# Antibody variants against a Bacillales Fido domain-containing protein

The target is a Fido domain-containing protein from Bacillales: MTRFLTEKEIIFLNALLIEKYTPGEQKGVKSPELLNSAVNRPKQSAFGQDAYPTLWLKAAALYASLCQNHPFHNANKRTGFAAMKQFLWLNGYRFAASEKEAEDYTVKVVTDKPSIEEIAMWIERWAEKR

The starting antibody Fv, numbered sequentially along each chain: VH: QVQLQESGPGLVKPSETLSLTCTVSGFSVSDRKLHWVRQAPGKGLEWLGVIYSSGSTDYNTPFTSRLTISVDTSKNQFSLKLSSVTAADTAVYYCARQEDGALLHWGQGTLVTVSS VL: EIVLTQSPDFQSVTPKEKVTITCRASQSVGDSLHWYQQKPDQSPKLLIKHASESASGIPSRFSGSGSGTDFTLTINSLEAEDAATYYCQQGYSYPPTFGQGTKLEIK

A model of the two together, with the target as the first chain:
Amino acid sequence: MTRFLTEKEIIFLNALLIEKYTPGEQKGVKSPELLNSAVNRPKQSAFGQDAYPTLWLKAAALYASLCQNHPFHNANKRTGFAAMKQFLWLNGYRFAASEKEAEDYTVKVVTDKPSIEEIAMWIERWAEKR
Amino acid sequence: QVQLQESGPGLVKPSETLSLTCTVSGFSVSDRKLHWVRQAPGKGLEWLGVIYSSGSTDYNTPFTSRLTISVDTSKNQFSLKLSSVTAADTAVYYCARQEDGALLHWGQGTLVTVSS
Amino acid sequence: EIVLTQSPDFQSVTPKEKVTITCRASQSVGDSLHWYQQKPDQSPKLLIKHASESASGIPSRFSGSGSGTDFTLTINSLEAEDAATYYCQQGYSYPPTFGQGTKLEIK
């Protein structure tokens, strides 16, 4: 059974990351609607089929939505990446990409907007079963 | 106990397809990232590609048009097909399982010679 | 792609001596560098992962160090069974690549 992150958990990650990396920046949710959308995107289904049927596709949907749609005042990219890592961890995987690889790809997610399938492949490339 | 073992023909004619199978035990082929690596006689190691638990693949750039890696979960095997072979494809072929980012478990290797 | 250059290509060594092998990456690979030993007619064997972490069952005389672009495999007090070819491999960037190898022979 897939363990999904809650809005509260992702809000906590945002606050934590701002405190650690950019203290002084405004914490918290800028658009509750966009946060709700990002949190629920991995759970979407149609015609009895998950829109994101693999763990990697679910992680990619969450990651891309948080990074691209900016539901927070600040740290949307960092929060999106941290949420993706936490989602994998809670579902039995650690994310093993280097900090540099992850930073570069997260920028690419925002600038180049790769497909969810492409992002899922990148996530799976660096995921290790724990 | 994790084990991998390569099998397949040792001799392949030029322009034909090289086909190898790796039979695994001690784990399911769907649980880990599985790699093919080759070594031409007297040369170093060359990474060919990987198949992920999802069935997705990544191939080394020179091989993208000729290489197919696939899995058969019912037989607990994964395979390599390399089309249009030449003498340059003569090598020992290894299957390997990734663990913690490194290739911890290797098969014994099988020599494939490409010759008329 | 990331090129790994090992030094030396070949070394003839005396038992009980300390041996160092280096691996230089064409760009930073963080600590995502692994070392393998390959004896004649055998498959490669993982010695060191993540620059400095010993794989399970590896003798304590083997150690690794380095980060970024410069890495070292050290064998303290070489034994005759250590005659082999040693490879570094980076797992930082797609595709993974190997160094050209370092062959150690016993005098």

All structures and binding outcomes described here are predicted by computation, and none has been measured.

1. Q: What happens with tryptophan in place of heavy Tyr52 and histidine in place of heavy Ser53? A: Predicted binding is greatly reduced from the start. In CDR-H2, Tyr52 rests against target Glu124 and Arg125, while Ser53 hydrogen-bonds to Glu124 through both backbone and side chain. The variant cannot be placed reliably. Larger rings may crowd this patch, but neither change is tested alone.

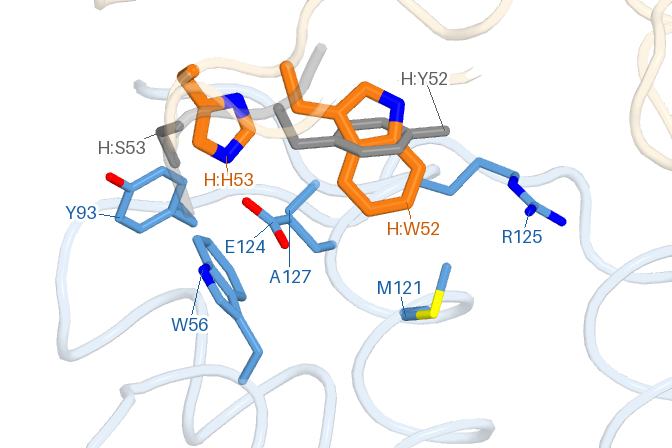
Tryptophan in place of heavy Tyr52 and histidine in place of heavy Ser53 near target Glu124 and Arg125, with old side chains gray, new ones orange and target residues blue. Only one of the repeated predictions is pictured each time, with dashes for its possible hydrogen bonds; the text goes by what most predictions agree on, which may be fewer bonds.

2. Q: How does glutamate in place of light Tyr94 fare? A: It is far inferior to the start by the score. This CDR-L3 tyrosine lies against target Arg125. Glutamate could in principle pair with that arginine, yet no dependable complex emerges, suggesting that the ring's broad surface matters more than an opposite charge.

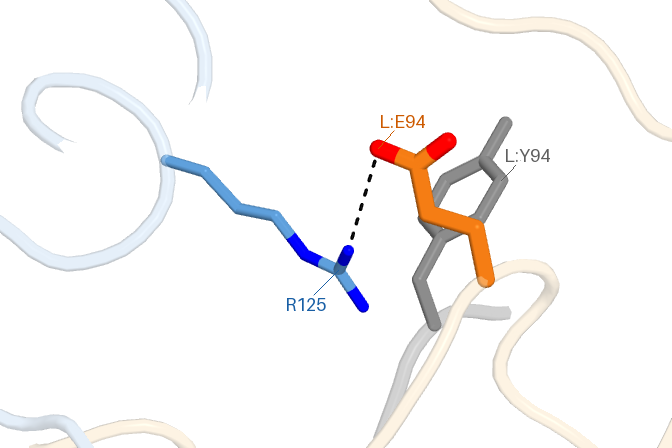
Glutamate in place of light Tyr94, beside target Arg125.

3. Q: What about glycine in place of light Ser93 with arginine in place of light Tyr94? A: The pair is expected to hurt badly. Ser93 only grazes target Trp126, whereas Tyr94 contacts target Arg125. The new binding geometry is uncertain, but arginine may repel Arg125, and glycine may loosen the loop.

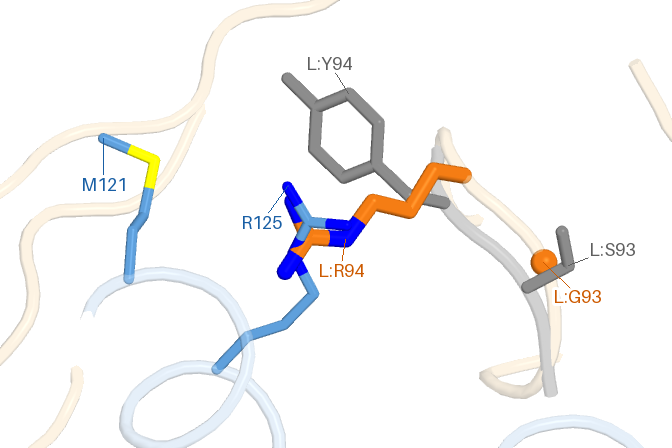
Glycine in place of light Ser93 and arginine in place of light Tyr94, overlaid on the earlier pose near target Met121 and Arg125.

4. Q: What follows from tyrosine in place of heavy Ser54 and histidine in place of light Tyr94? A: This is a much poorer predicted binder, so the start remains the running best. The changes put at risk both Ser54's hydrogen bonds to target Glu124 and Tyr94's contact with target Arg125. Either could matter, and there is no trustworthy structure to distinguish them.

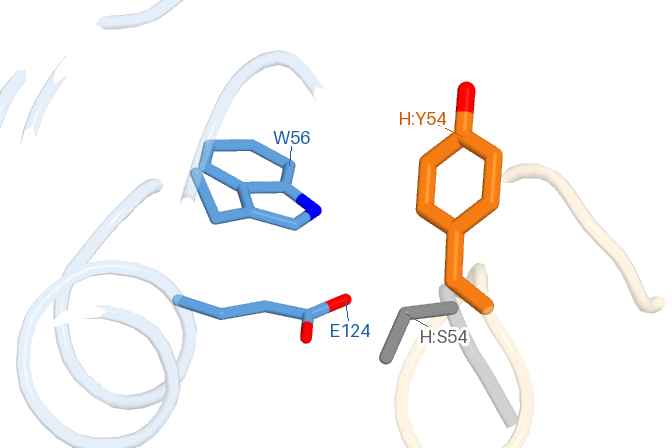
Tyrosine in place of heavy Ser54, overlaid on the earlier pose near target Trp56 and Glu124.

5. Q: What does asparagine in place of light Tyr92 do? A: It is predicted to boost binding greatly, and this design becomes the running best. The CDR-L3 tyrosine presses against target Ser98 and Lys100, while asparagine merely brushes target Ser98 and Trp126. Reduced contact does not itself explain the gain. Perhaps a small polar residue fits more easily beside this target loop.

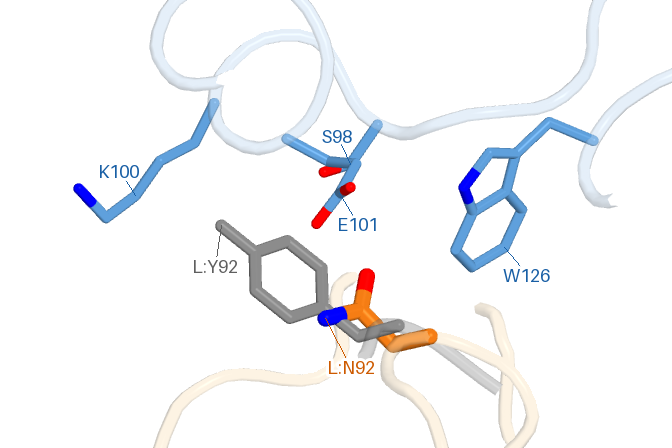
Asparagine in place of light Tyr92, with target Ser98, Lys100 and Trp126.

6. Q: How does leucine in place of heavy Asp58 compare with the running best? A: It is far inferior by the score. Asp58, in CDR-H2, forms a salt bridge with target Arg125. Leucine has no charge to offer, which probably explains the drop, although the variant's placement is unresolved.

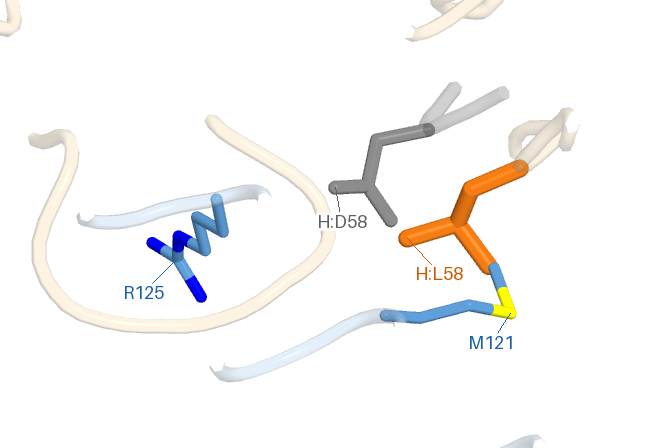
Leucine in place of heavy Asp58, near target Met121 and Arg125.

7. Q: Suppose the design has tryptophan in place of light Asn92 and aspartate in place of light Tyr94? A: Predicted binding is sharply reduced, with no reliable structure of the complex. In the running best, Asn92 makes only glancing contact, and Tyr94 lies against target Arg125 and Trp126. Restoring bulk at 92 and trading the ring at 94 for an acid could both contribute, as designs 5 and 2 suggest.

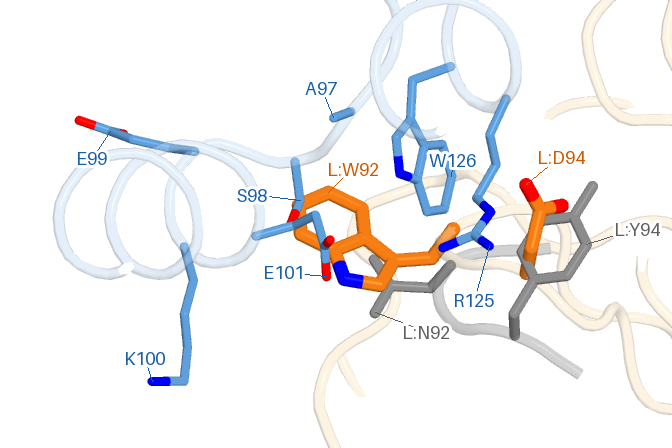
Tryptophan in place of light Asn92 and aspartate in place of light Tyr94, overlaid on the earlier pose near target Ser98, Arg125 and Trp126.

8. Q: What is the effect of isoleucine in place of heavy Lys33 and alanine in place of heavy Ser53? A: Together they are predicted to diminish binding severely. Lys33, in CDR-H1, hydrogen-bonds to the backbone of target Glu124, Arg125 and Ala127 and forms a salt bridge with target Glu128. Its positive tip suits the carbonyls at a helix end. Isoleucine cannot make these bonds, and alanine lacks the hydroxyl that Ser53 offers Glu124. How the variant would sit is unclear, as is each change's share of the loss.

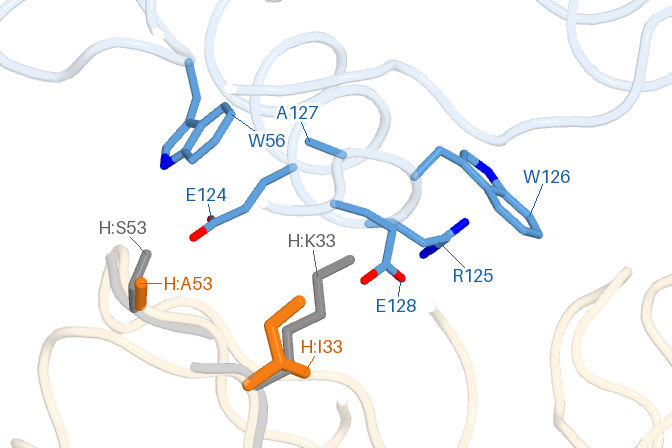
Isoleucine in place of heavy Lys33 and alanine in place of heavy Ser53, overlaid on the earlier pose near target Glu124 through Glu128.

9. Q: How does methionine in place of light Asn92 perform? A: It gives a poorer predicted binder, so asparagine stays. Methionine settles against target Ser98, which asparagine hardly reaches. As with tyrosine, closer contact accompanies a worse result, implying that this position disfavors large, hydrophobic side chains.

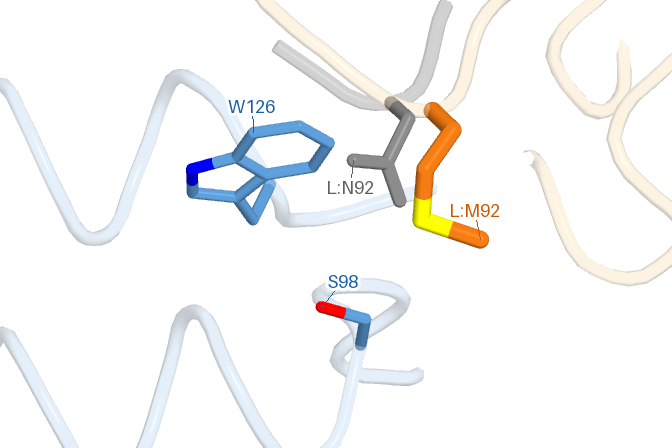
Methionine in place of light Asn92, near target Ser98 and Trp126.

10. Q: What comes of lysine in place of heavy Gly101 and tyrosine in place of light Gly91? A: Predicted binding is greatly improved, and both changes enter the running best. In CDR-H3, Lys101 keeps glycine's backbone hydrogen bond to target Glu128, adds one to the backbone of target Ala96, and lies along Ala96, Trp126 and Glu128. Heavy Asp100 also gains a backbone hydrogen bond to Glu128. Light Tyr91, like the glycine before it, only skims target Trp126. The contacts point toward lysine's long reach, but no design separates the two changes.

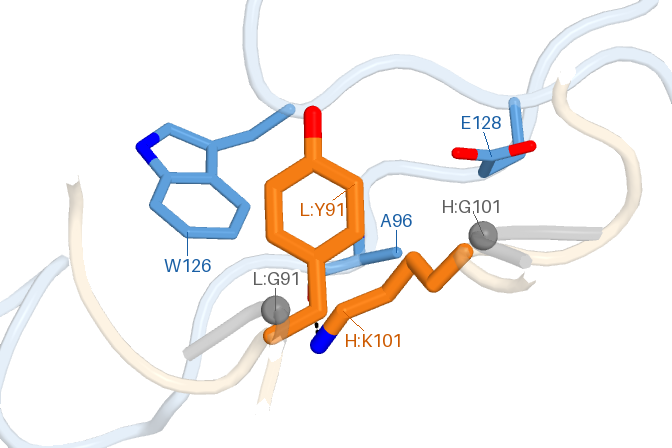
Lysine in place of heavy Gly101 and tyrosine in place of light Gly91, with target Ala96, Trp126 and Glu128.

11. Q: What about arginine in place of heavy Ser56 with aspartate in place of light Ser93? A: The design is inferior to the running best by the score. Arginine contacts target Met121 as serine does, and light position 93 still just grazes target Trp126. These contacts do not explain the decline, though neither new charge finds a salt bridge.

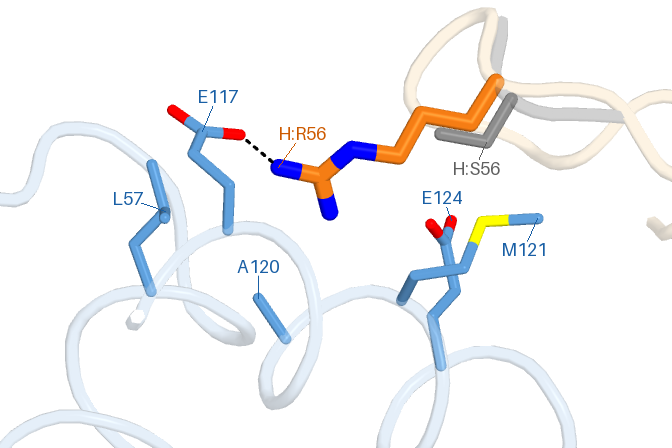
Arginine in place of heavy Ser56, near target Glu117, Met121 and Glu124.

12. Q: What does glutamate in place of heavy Asp58 do? A: Predicted binding is essentially unchanged, and the running best keeps aspartate. The longer acid preserves the salt bridge to target Arg125 and reaches target Met121, while light Tyr91 closes onto target Trp126. Set beside the leucine result, this suggests that charge matters more than length here.

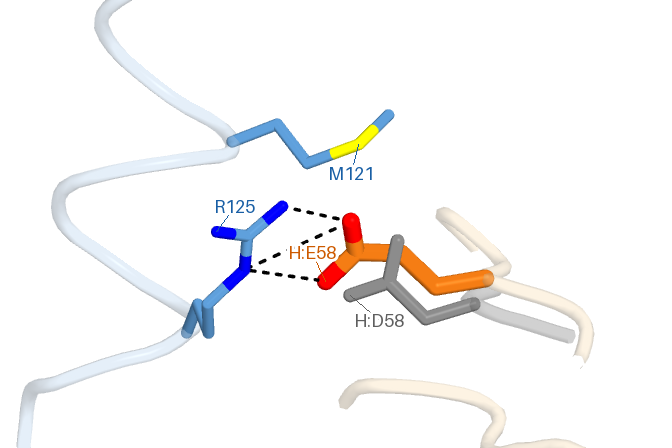
Glutamate in place of heavy Asp58, with target Met121 and Arg125.

13. Q: How does arginine in place of heavy Ser54 fare? A: It is expected to hurt a great deal. Serine's backbone and side-chain hydrogen bonds to target Glu124 disappear, and arginine leans on target Thr54 without pairing with the glutamate. Close hydrogen-bond geometry seems to count for more than complementary charge.

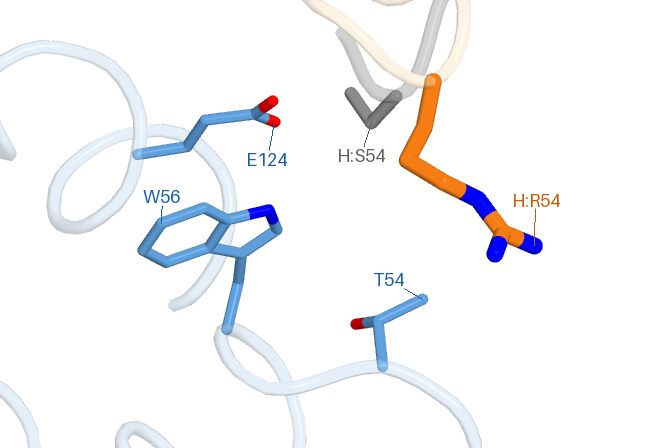
Arginine in place of heavy Ser54, near target Thr54, Trp56 and Glu124.

14. Q: What happens with arginine in place of heavy Tyr52 and asparagine in place of heavy Ser54? A: The result is a much poorer predicted binder. Arg52 still meets target Glu124 and Arg125 but brings a like charge close to the latter. Asn54 keeps a side-chain hydrogen bond to Glu124 without the backbone one. Elsewhere, heavy Lys33 loses its salt bridge, heavy Ser53 its backbone bond and heavy Ser56 its contact with target Met121, although heavy Arg32 now rests on target Lys129. Repulsion may be unsettling the whole patch.

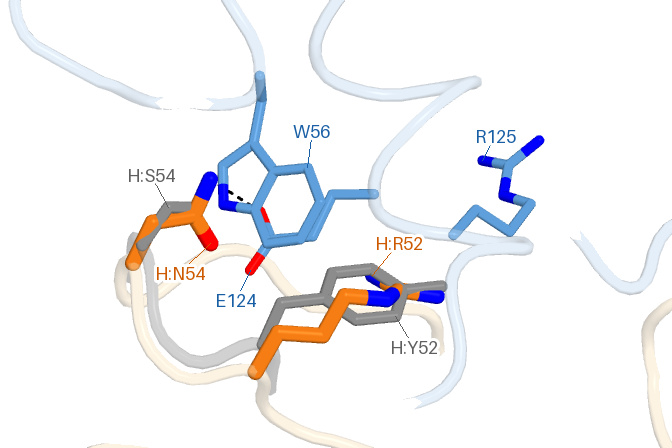
Arginine in place of heavy Tyr52 and asparagine in place of heavy Ser54, near target Trp56, Glu124 and Arg125.

15. Q: And leucine in place of heavy Tyr52? A: This design is about level with the running best by the score and is not carried forward. Leucine retains contact with target Glu124 but not Arg125, and heavy Ser53 loses its side-chain hydrogen bond to Glu124. Apparently neither that bond nor an aromatic ring at 52 is essential.

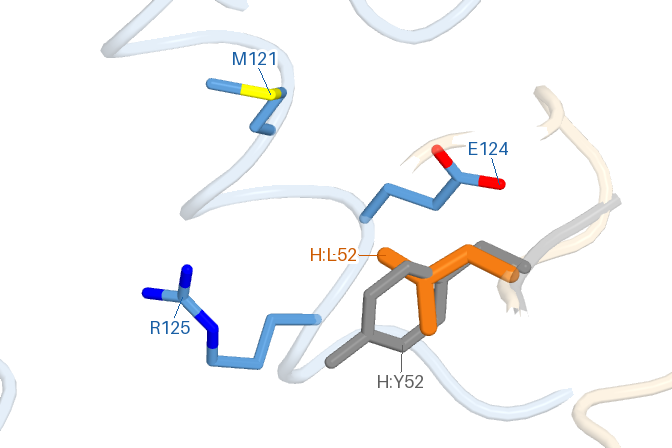
Leucine in place of heavy Tyr52, with target Met121, Glu124 and Arg125.

16. Q: What results from glutamate in place of heavy Asp58 with phenylalanine in place of light Tyr94? A: The pair is predicted to boost binding, and both changes are kept. Glu58 again engages target Arg125 and Met121, and light Tyr91 again meets target Trp126. Phe94 lies against Arg125, whereas Tyr94 in the preceding running best only brushes Trp126. Since glutamate alone is neutral, the gain probably comes from phenylalanine or from the two together.

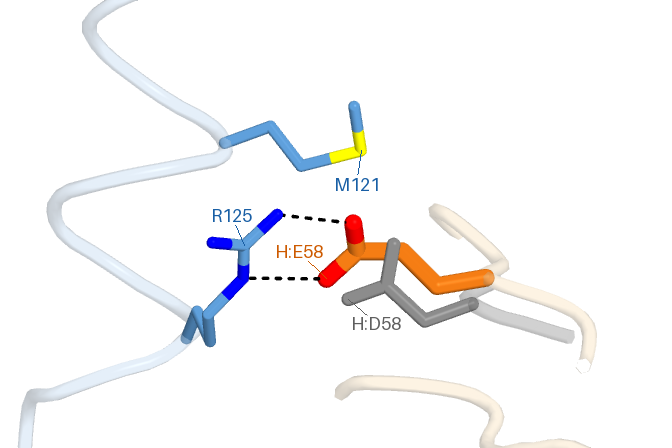
Glutamate in place of heavy Asp58, beside target Met121 and Arg125.

Design 16 is the best overall and a far better predicted binder than the start. It carries heavy Glu58 and Lys101 with light Tyr91, Asn92 and Phe94: VH: QVQLQESGPGLVKPSETLSLTCTVSGFSVSDRKLHWVRQAPGKGLEWLGVIYSSGSTEYNTPFTSRLTISVDTSKNQFSLKLSSVTAADTAVYYCARQEDKALLHWGQGTLVTVSS VL: EIVLTQSPDFQSVTPKEKVTITCRASQSVGDSLHWYQQKPDQSPKLLIKHASESASGIPSRFSGSGSGTDFTLTINSLEAEDAATYYCQQYNSFPPTFGQGTKLEIK

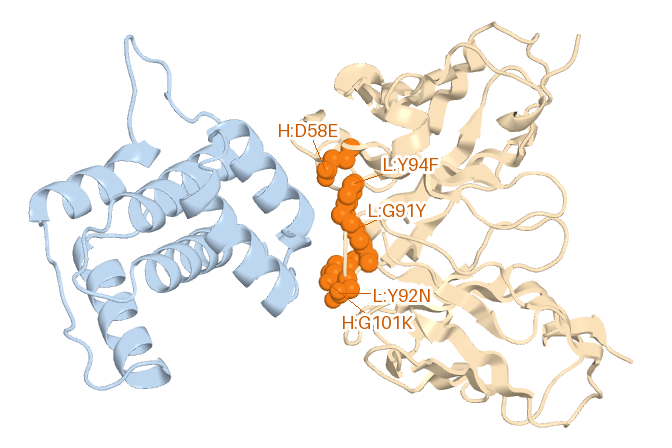
The whole final complex, with the target pale blue, the binder pale orange and side chains that differ from the start as orange spheres.

The predictions favor a binder that grips the target from Glu124 to Glu128, where a helix gives way to a strand. On the heavy chain, that means lysine at 33 for the helix end and Glu128, an uncharged packing residue at 52, small hydrogen-bonding residues at 53 and 54 for Glu124, and an acid at 58 for Arg125. Heavy Gln98, Asp100 and Lys101 add bonds to target Glu128, with Asp100 also reaching target Arg94 and Lys101 reaching target Ala96. On the light chain, the favored combination has tyrosine at 91 against target Trp126, a small polar residue at 92, and phenylalanine at 94 against target Arg125.

The predictions disfavor charge at light 94, bulk at light 92 or heavy 54, and loss of the acid at heavy 58. Paired changes also caution against removing heavy Lys33 or placing a positive charge at heavy 52.